Student: The target is phosphohistidine phosphatase from Neptunomonas: MLILMRHGEAGWDASSDRERVLTEAGIAYIDRQITHYQQSLLSIEKIISSSYARAKQTASQVHSIIPEAQWVIDDRWSPDAPLSDAIAALEEHWVDNLLVVTHQPLIGYAVPFLAEGVVHTPEPLLPGQLVVLDLLWPASASAIRLSL

The starting antibody Fv, numbered sequentially along each chain, is: VH: DVQLQESGPSLVKPSQTLSLTCSVTGDSISSKFWSWIRKFPGNRLEYMGFVQNPRNIYYNPSLKSRISITRDTSKNQYYLDLNSVTTEDTATYYCANRPLEYWGQGTLVTVSA VL: DIVLTQSPATLSVTPGNSVSLSCRASQSVGTSLHWYQQKSHESPRLLIKYASKSVSGIPSRFSGSGSGTDFTLSINSVETEDFGMYFCQQSLGKLLTFGGGTKLEIK

Modelled complex:
Amino acid sequence: MLILMRHGEAGWDASSDRERVLTEAGIAYIDRQITHYQQSLLSIEKIISSSYARAKQTASQVHSIIPEAQWVIDDRWSPDAPLSDAIAALEEHWVDNLLVVTHQPLIGYAVPFLAEGVVHTPEPLLPGQLVVLDLLWPASASAIRLSL
Amino acid sequence: DVQLQESGPSLVKPSQTLSLTCSVTGDSISSKFWSWIRKFPGNRLEYMGFVQNPRNIYYNPSLKSRISITRDTSKNQYYLDLNSVTTEDTATYYCANRPLEYWGQGTLVTVSA
Amino acid sequence: DIVLTQSPATLSVTPGNSVSLSCRASQSVGTSLHWYQQKSHESPRLLIKYASKSVSGIPSRFSGSGSGTDFTLSINSVETEDFGMYFCQQSLGKLLTFGGGTKLEIK
């Protein structure tokens, strides 16, 4: 199982994009997402996030309910990373139950690539939204989207 | 230790383009947000927008596409262009970082025939 | 746009007395509200960040309080160098907005 999650809503009261932090509303929404998807999130063995403050904050909120999960920082899942680098990061860190906390537009390319093998335009995901994928290995059209 | 300094003309004729430069010292402008603000006669402050890079720029909707904010990282400068100015654009113009902790000294620009 | 309304527009005070300046937001900004001082011919100076957090180099007689829509800047024992304009500014989104200002003047 792979879960791809976009970081929560972040503010603009920062000196750089890397330093943008979650809003109060963003934090609250991530708490609701954690409650709604708790059964899937409790099974996660490893979390990958980018080094961006908003991704680390989102990953940290999820990690608080699964403190035994390994947490890895990998900027191949940063906002401007090419999809090929992001897939290589999945291959390197692969475990049966993996969560990635990342950014638009990269997440929007990754989901349809893994599920349908399509890379035309990024699928829209809102801040804090996630997609649950059933797959054995991260390759083109290798995944089934799960409804939870 | 960041310092910002505005430069440009103090007088601009109506219908022309107002062009200002902000020179930044003590930090690189790369990867950070850099702002323009103006203060009208009567002490009203207006946030004009910011630039980080060519793909991450924000303009105040009230300026209705008259505004352009650009940068040159090799000179460590960023720029304001305001097109089709009127006498209502007379103001003191400031450059600043975001979250508006470091400000330039300001430059008064008068729009007059 | 988030509108910030400052009151009073002018505040006359005798040095040594304490004052409070009000800022009200048209919608909640949480604690994303900041206070500036501007004296004649000077750039704005940040006094208080995030409603109540101190700024290095600012005298301790300046303090801030509030959250949501109602905010207060307090100046304990006003000094002669404190006279000038005071602005609030919100930072909730990409568009920053400022209050109309309060002029602090000698009584």
């Amino acid at each position: 199982m792979l879960i791809l999650m976009r970081h929560g809503e972040a503010g603009w009261d920062a000196s750089s994009d890397r330093e943008r932090v979650l809003t109060e509303a963003g934090i609250a929404y991530i708490d609701r997402q954690i409650t709604h998807y708790q059964q899937s999130l409790l099974s996660i063995e490893k979390i990958i996030s980018s080094s961006y403050a908003r991704a680390k904050q989102t990953a940290s909120q999820v990690h608080s309910i699964i403190p035994e999960a390994q947490w890895v920082i990998d900027d191949r899942w940063s906002p401007d990373a090419p999809l090929s680098d992001a897939i290589a990061a999945l291959e390197e860190h692969w475990v049966d139950n993996l969560l990635v906390v990342t950014h638009q537009p990269l997440i929007g390319y990754a989901v349809p690539f893994l599920a349908e093998g399509v890379v035309h335009t990024p699928e829209p995901l809102l801040p804090g939204q996630l997609v649950v994928l059933d797959l054995l290995w991260p390759a083109s059209a290798s995944a089934i989207r799960l409804s939870l | 230790d960041v310092q910002l300094q505005e430069s440009g003309p103090s007088l601009v004729k109506p219908s022309q383009t107002l062009s200002l430069t902000c020179s930044v010292t003590g930090d690189s402008i790369s990867s950070k947000f850099w702002s323009w603000i103006r203060k009208f006669p009567g002490n009203r402050l207006e946030y004009m927008g910011f630039v980080q890079n060519p793909r991450n720029i924000y303009y105040n909707p009230s300026l209705k596409s008259r505004i352009s904010i650009t940068r040159d990282t090799s000179k460590n400068q960023y720029y304001l262009d305001l097109n089709s100015v009127t006498t209502e654009d007379t103001a003191t113009y400031y450059c600043a970082n975001r979250p508006l902790e470091y400000w330039g000294q300001g430059t008064l620009v008068t729009v007059s025939a | 746009d988030i509108v910030l309304t400052q009151s009073p527009a002018t505040l006359s005070v005798t040095p040594g007395n304490s004052v409070s300046l009000s800022c009200r937001a048209s919608q909640s900004v949480g604690t994303s509200l900041h206070w500036y001082q501007q004296k004649s011919h000077e750039s704005p100076r940040l006094l208080i960040k995030y409603a109540s957090k101190s700024v290095s180099g600012i005298p301790s007689r300046f303090s801030g309080s509030g959250s949501g829509t109602d905010f207060t800047l307090s100046i304990n024992s006003v000094e002669t160098e404190d006279f000038g304009m005071y602005f609030c500014q919100q930072s909730l989104g990409k568009l920053l907005t400022f209050g109309g200002g309060t002029k602090l003047e000698i009584k």

Tutor: Every structure and outcome here is a computed prediction, with no experimental confirmation.

Student: Tell me whether light G93A leaves the antibody binding the target better or worse than the starting design.

Tutor: Better, according to the prediction. Light G93, in CDR-L3, only grazes target W12, and alanine does the same, so the contacts don't explain the gain. Alanine allows the backbone fewer conformations than glycine and may steady the loop. This mutant becomes the baseline.

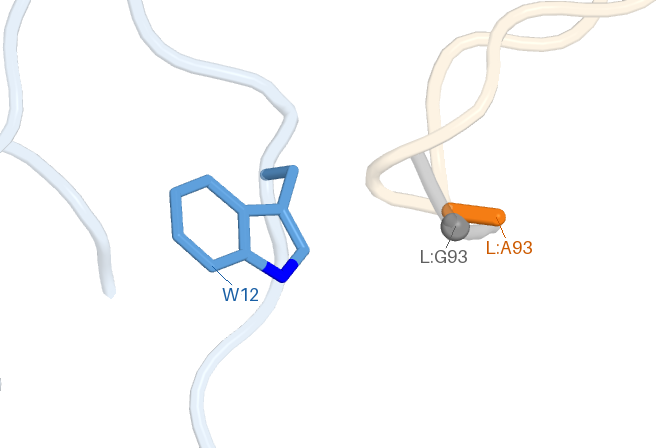
Light G93A beside target W12, with the old side chain in gray, the new one in orange and the target in blue. Only one of the repeated predictions is pictured each time, with dashes for its possible hydrogen bonds; some don't hold up in repeat predictions, and the text doesn't count them.

Student: What happens to binding in the heavy K32S mutant?

Tutor: It likely goes down a long way. Heavy K32, in CDR-H1, brushes target S15 and S16, and with serine there the complex has no reliable predicted arrangement. Such light contact hardly accounts for so large a loss. Lysine may help shape the loop, where neighbouring heavy F33 lies against the target, or its charge may suit this acidic region. The baseline keeps K32.

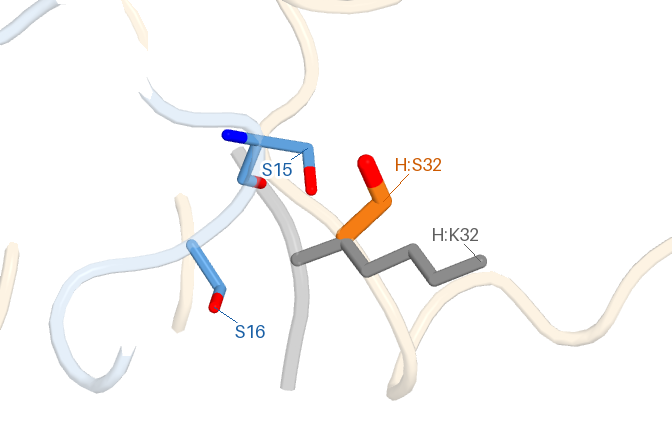
Heavy K32S, laid onto the earlier design's pose, with target S15 and S16.

Student: Does the heavy N56L mutant bind the target less well than the baseline?

Tutor: No, it is predicted to bind far better. Heavy N56, in CDR-H2, scarcely reaches target D17, whereas leucine rests against it. Even a charged residue like aspartate has a carbon portion that a nonpolar side chain can cover, and that closer fit may be the benefit. Heavy N56L joins light G93A in the baseline.

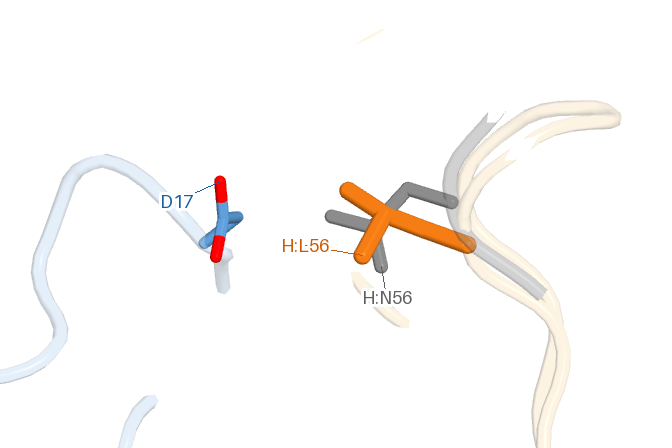
Heavy N56L next to target D17.

Student: How does heavy S31K + light K94Y look for binding?

Tutor: Very poor; predicted binding deteriorates sharply. In the baseline, heavy S31 in CDR-H1 skims target S16, and light K94 in CDR-L3 lies against target W12. The mutant cannot be placed on the target with confidence, so there are no new contacts to read. Lysine's flexible chain can follow the face of a tryptophan in a way that a rigid tyrosine may not, but this pair cannot tell us which substitution is responsible. Neither is kept.

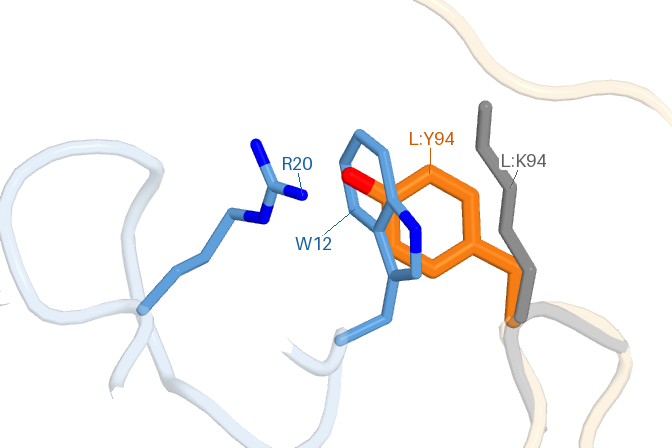
Light K94Y with target W12 and R20, the mutant laid onto the earlier design's pose.

Student: What verdict would you give light K94T for binding the target?

Tutor: Unfavourable; predicted binding goes down. Threonine still contacts target W12, as the lysine does, but elsewhere the hydrogen bond from light S32 to target D13 disappears. Contact with the tryptophan is evidently not enough. A short, branched side chain may seat the light chain differently, and it gives up a positive charge that could interact favourably with the aromatic ring. Light K94 stays.

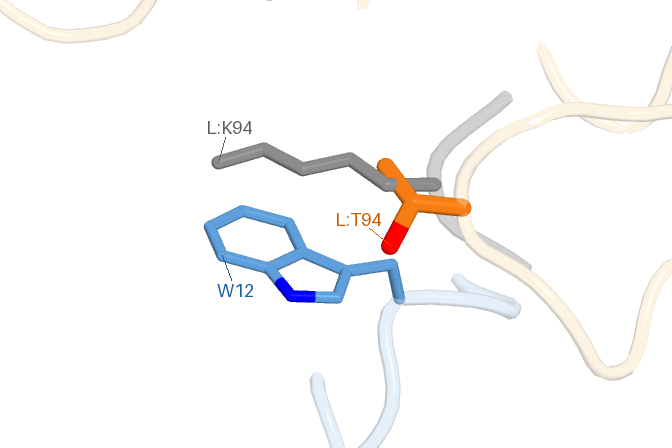
Light K94T beside target W12.

Student: Does heavy R55V leave binding better or worse than the baseline?

Tutor: Neither; predicted binding looks about equal. Heavy R55, in CDR-H2, leans on target D80 and forms a salt bridge with it, while valine makes no lasting contact with the target. Salt bridges exposed to water often contribute little, because both charges are well solvated when apart, and that may be the case here. The baseline is unchanged.

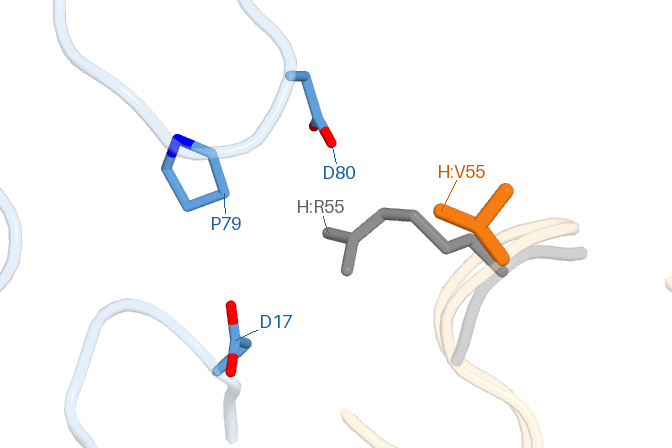
Heavy R55V with target D17, P79 and D80.

Student: What happens to binding with light S91A + light K94W?

Tutor: It likely falls steeply. In the baseline, light S91 in CDR-L3 hydrogen-bonds to target D13, and light K94 lies along target W12. The mutant has no dependable modelled position on the target. Alanine removes the hydroxyl and tryptophan replaces a flexible chain with a bulky ring, so either could contribute. The result fits the idea that light 94 prefers lysine, without isolating it. Both substitutions are dropped.

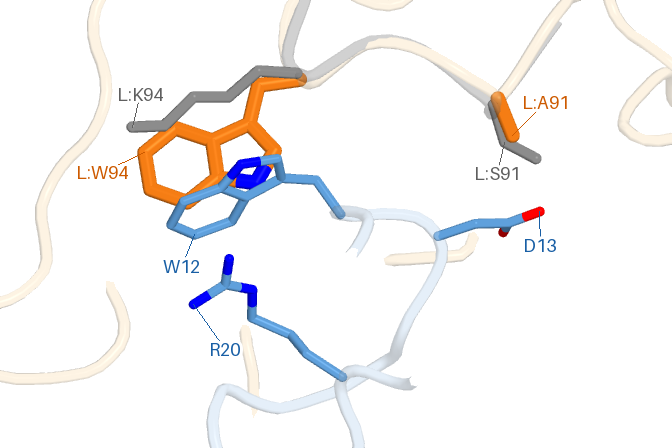
Light S91A + light K94W, laid onto the earlier design's pose, with target W12, D13 and R20.

Student: Does the heavy L56Y mutant bind less well than the baseline?

Tutor: Yes, far less well in the prediction. Leucine sits against target D17. Tyrosine keeps that contact, adds a hydrogen bond to D17 and reaches target W12 too, so the contacts alone would suggest a gain. Perhaps the large ring crowds the site, or its hydroxyl costs more to take out of water than the bond repays. With asparagine also behind leucine, this position seems to suit a medium-sized nonpolar side chain. Heavy L56 stays.

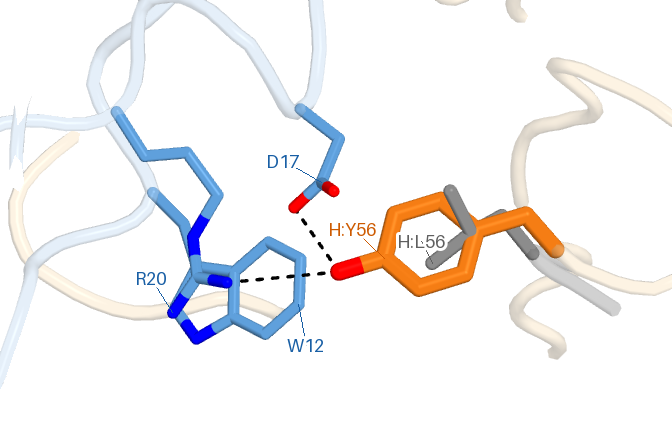
Heavy L56Y among target W12, D17 and R20.

Student: How does heavy S31D look for binding?

Tutor: Unremarkable, with predicted binding essentially unchanged. Serine and aspartate both make only glancing contact with target S16. The position probably sits at the rim of the interface, where water can accommodate an added negative charge. The baseline retains serine.

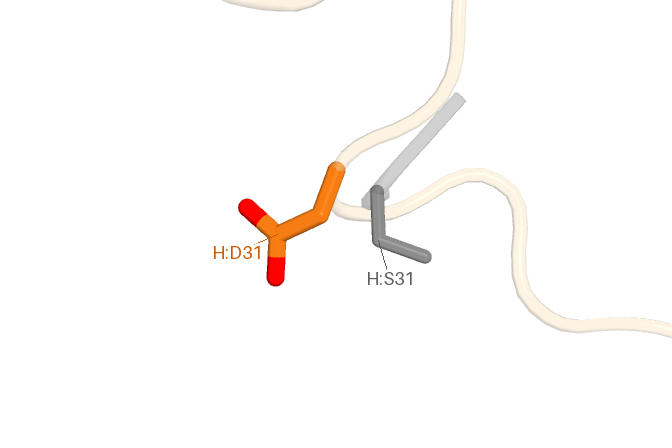
Heavy S31D, with no target residue close enough to be drawn.

Student: What is your verdict on light S32Y?

Tutor: Neutral; computed binding is about flat. Light S32, in CDR-L1, hydrogen-bonds to target D13, and tyrosine rests against that aspartate instead. The added surface contact may make up for the missing bond. It also suggests that losing this bond is not the whole explanation for light K94T. The substitution is not carried forward.

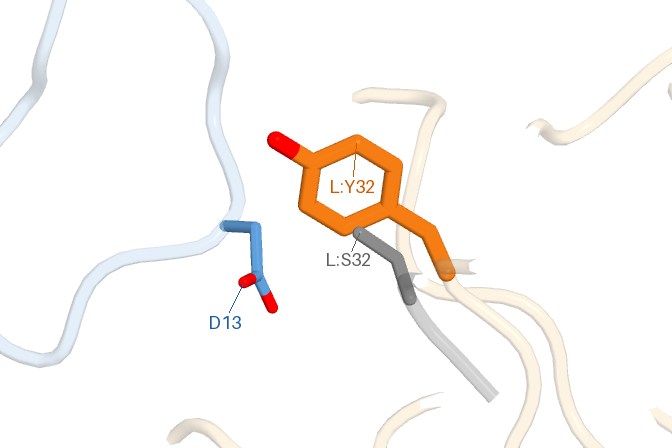
Light S32Y next to target D13.

Student: Tell me whether heavy R55N leaves binding better or worse than the baseline.

Tutor: Neither; it is expected to be about equal. Arginine's contact and salt bridge with target D80 go, and asparagine finds no stable partner on the target. A polar and a nonpolar replacement now give the same result, which supports the inference that the link to D80 adds little. Heavy R55 remains.

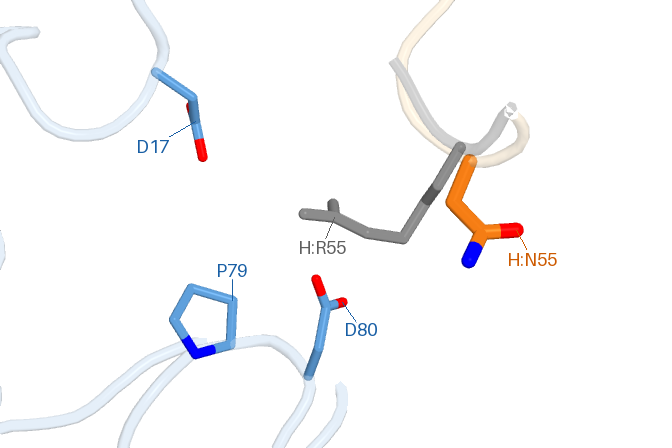
Heavy R55N with target D17, P79 and D80.

Student: What happens to binding in the heavy K32P mutant?

Tutor: It likely goes down. Proline brushes target S15 and S16 just as lysine does, so the contacts offer no explanation. Both proline and serine lack lysine's length and positive charge, and either property could matter, although proline's predicted loss is the milder. The baseline keeps the lysine.

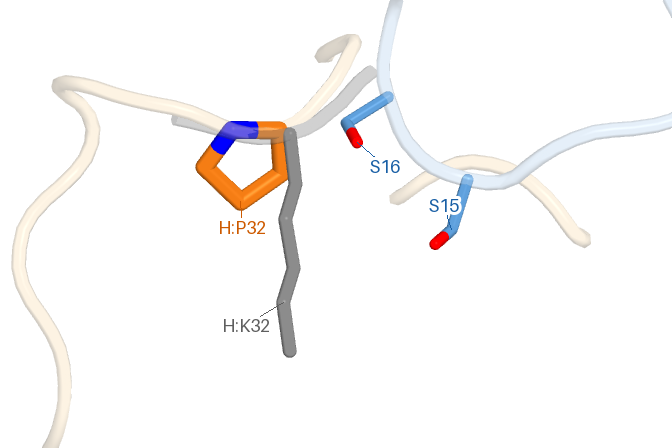
Heavy K32P beside target S15 and S16.

Student: Does the light G30E + light S91G mutant bind less well than the baseline?

Tutor: No, it is predicted to bind better. Light G30, in CDR-L1, has no consistent contact with the target. Glutamate reaches target T23 and E24 and hydrogen-bonds to the backbone of E24, although this brings two negative charges close together. At light 91, serine's hydrogen bond to target D13 gives way to one between the backbones of glycine and D13.

The surroundings adjust as well. Light H34 gains a hydrogen bond to target D13, light Y50 shifts its bond from that residue's side chain to its backbone, and heavy P99 in CDR-H3 comes to rest on target A14. Glycine may let the target loop settle closer while glutamate extends the interface, but the credit cannot be divided between them. Both enter the baseline.

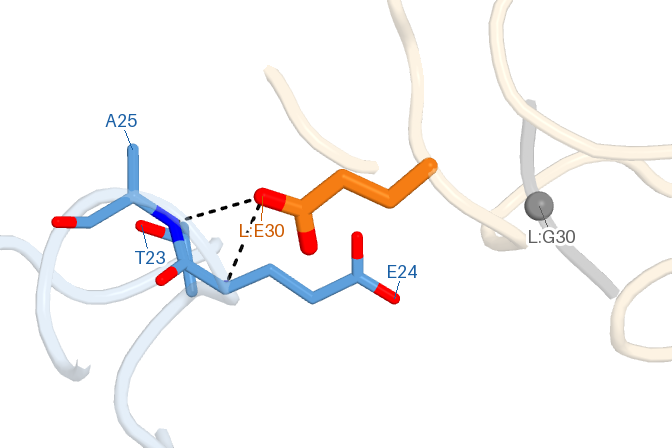
Light G30E with target T23, E24 and A25.

Student: How does light G91Y look for binding?

Tutor: Poor; predicted binding deteriorates. Tyrosine preserves glycine's backbone hydrogen bond with target D13 and adds side-chain contact there. However, light H34 loses its bond to D13, heavy P99 leaves target A14, and heavy R55 leaves target D80. The ring probably takes up room that the target loop needs in order to sit closely. Light G91 stays.

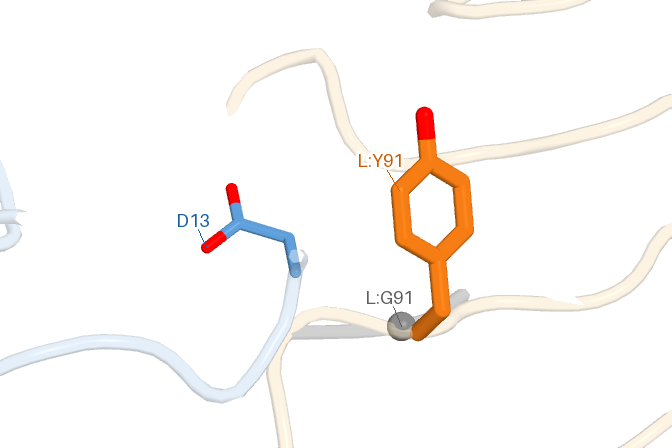
Light G91Y next to target D13.

Student: What verdict would you give heavy S31R?

Tutor: Neutral; predicted binding is about flat. Arginine, like serine, only grazes target S16. Since this position tolerates either charge, light K94Y becomes the likelier cause of the loss with heavy S31K + light K94Y, though lysine at heavy 31 is never tested alone. The baseline stands.

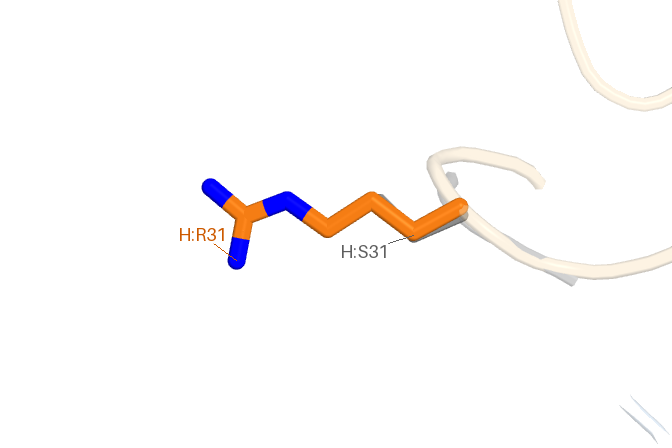
Heavy S31R, with no target residue near enough to be drawn.

Student: Which design is best overall?

Tutor: It carries heavy N56L + light G30E + light S91G + light G93A. Its modelled interface is confident, and it is predicted to bind far better than the starting design. Its sequence is: VH: DVQLQESGPSLVKPSQTLSLTCSVTGDSISSKFWSWIRKFPGNRLEYMGFVQNPRLIYYNPSLKSRISITRDTSKNQYYLDLNSVTTEDTATYYCANRPLEYWGQGTLVTVSA VL: DIVLTQSPATLSVTPGNSVSLSCRASQSVETSLHWYQQKSHESPRLLIKYASKSVSGIPSRFSGSGSGTDFTLSINSVETEDFGMYFCQQGLAKLLTFGGGTKLEIK

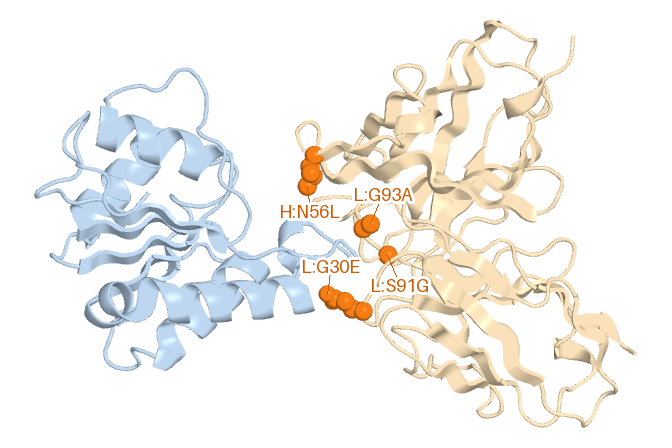
The whole final complex, with the target in pale blue, the antibody in pale orange and the side chains that differ from the start as orange spheres.

Student: What does this target want from a binder?

Tutor: The predictions favour a close fit around the target stretch from W12 to D17. Target W12 is enclosed by heavy F33, F50 and R98 and light K94, with heavy R98 and light L92 bonding to its backbone. Target D13 takes hydrogen bonds from light S32, H34, Y50 and G91. Heavy F33 and P99 cover target S15, and heavy Q52 bonds to the backbone of target D17. Many of these residues are never varied, so their importance is inferred from the structure.

Among the positions that are varied, the predictions favour a medium-sized nonpolar leucine at heavy 56, alanine over glycine at light 93, and long, positively charged lysines at heavy 32 and light 94. They also favour glycine at light 91 together with glutamate at light 30, which reaches target T23 and E24. Heavy 31 and 55 tolerate varied side chains, and light 32 accepts serine or tyrosine.

They argue against shortening either lysine and against tyrosine at heavy 56 or light 91. Aromatic rings at light 94 are suspect too, though they appear only in paired substitutions. On this target, an extra contact can accompany weaker predicted binding, so judge each side chain by how well the whole loop still fits.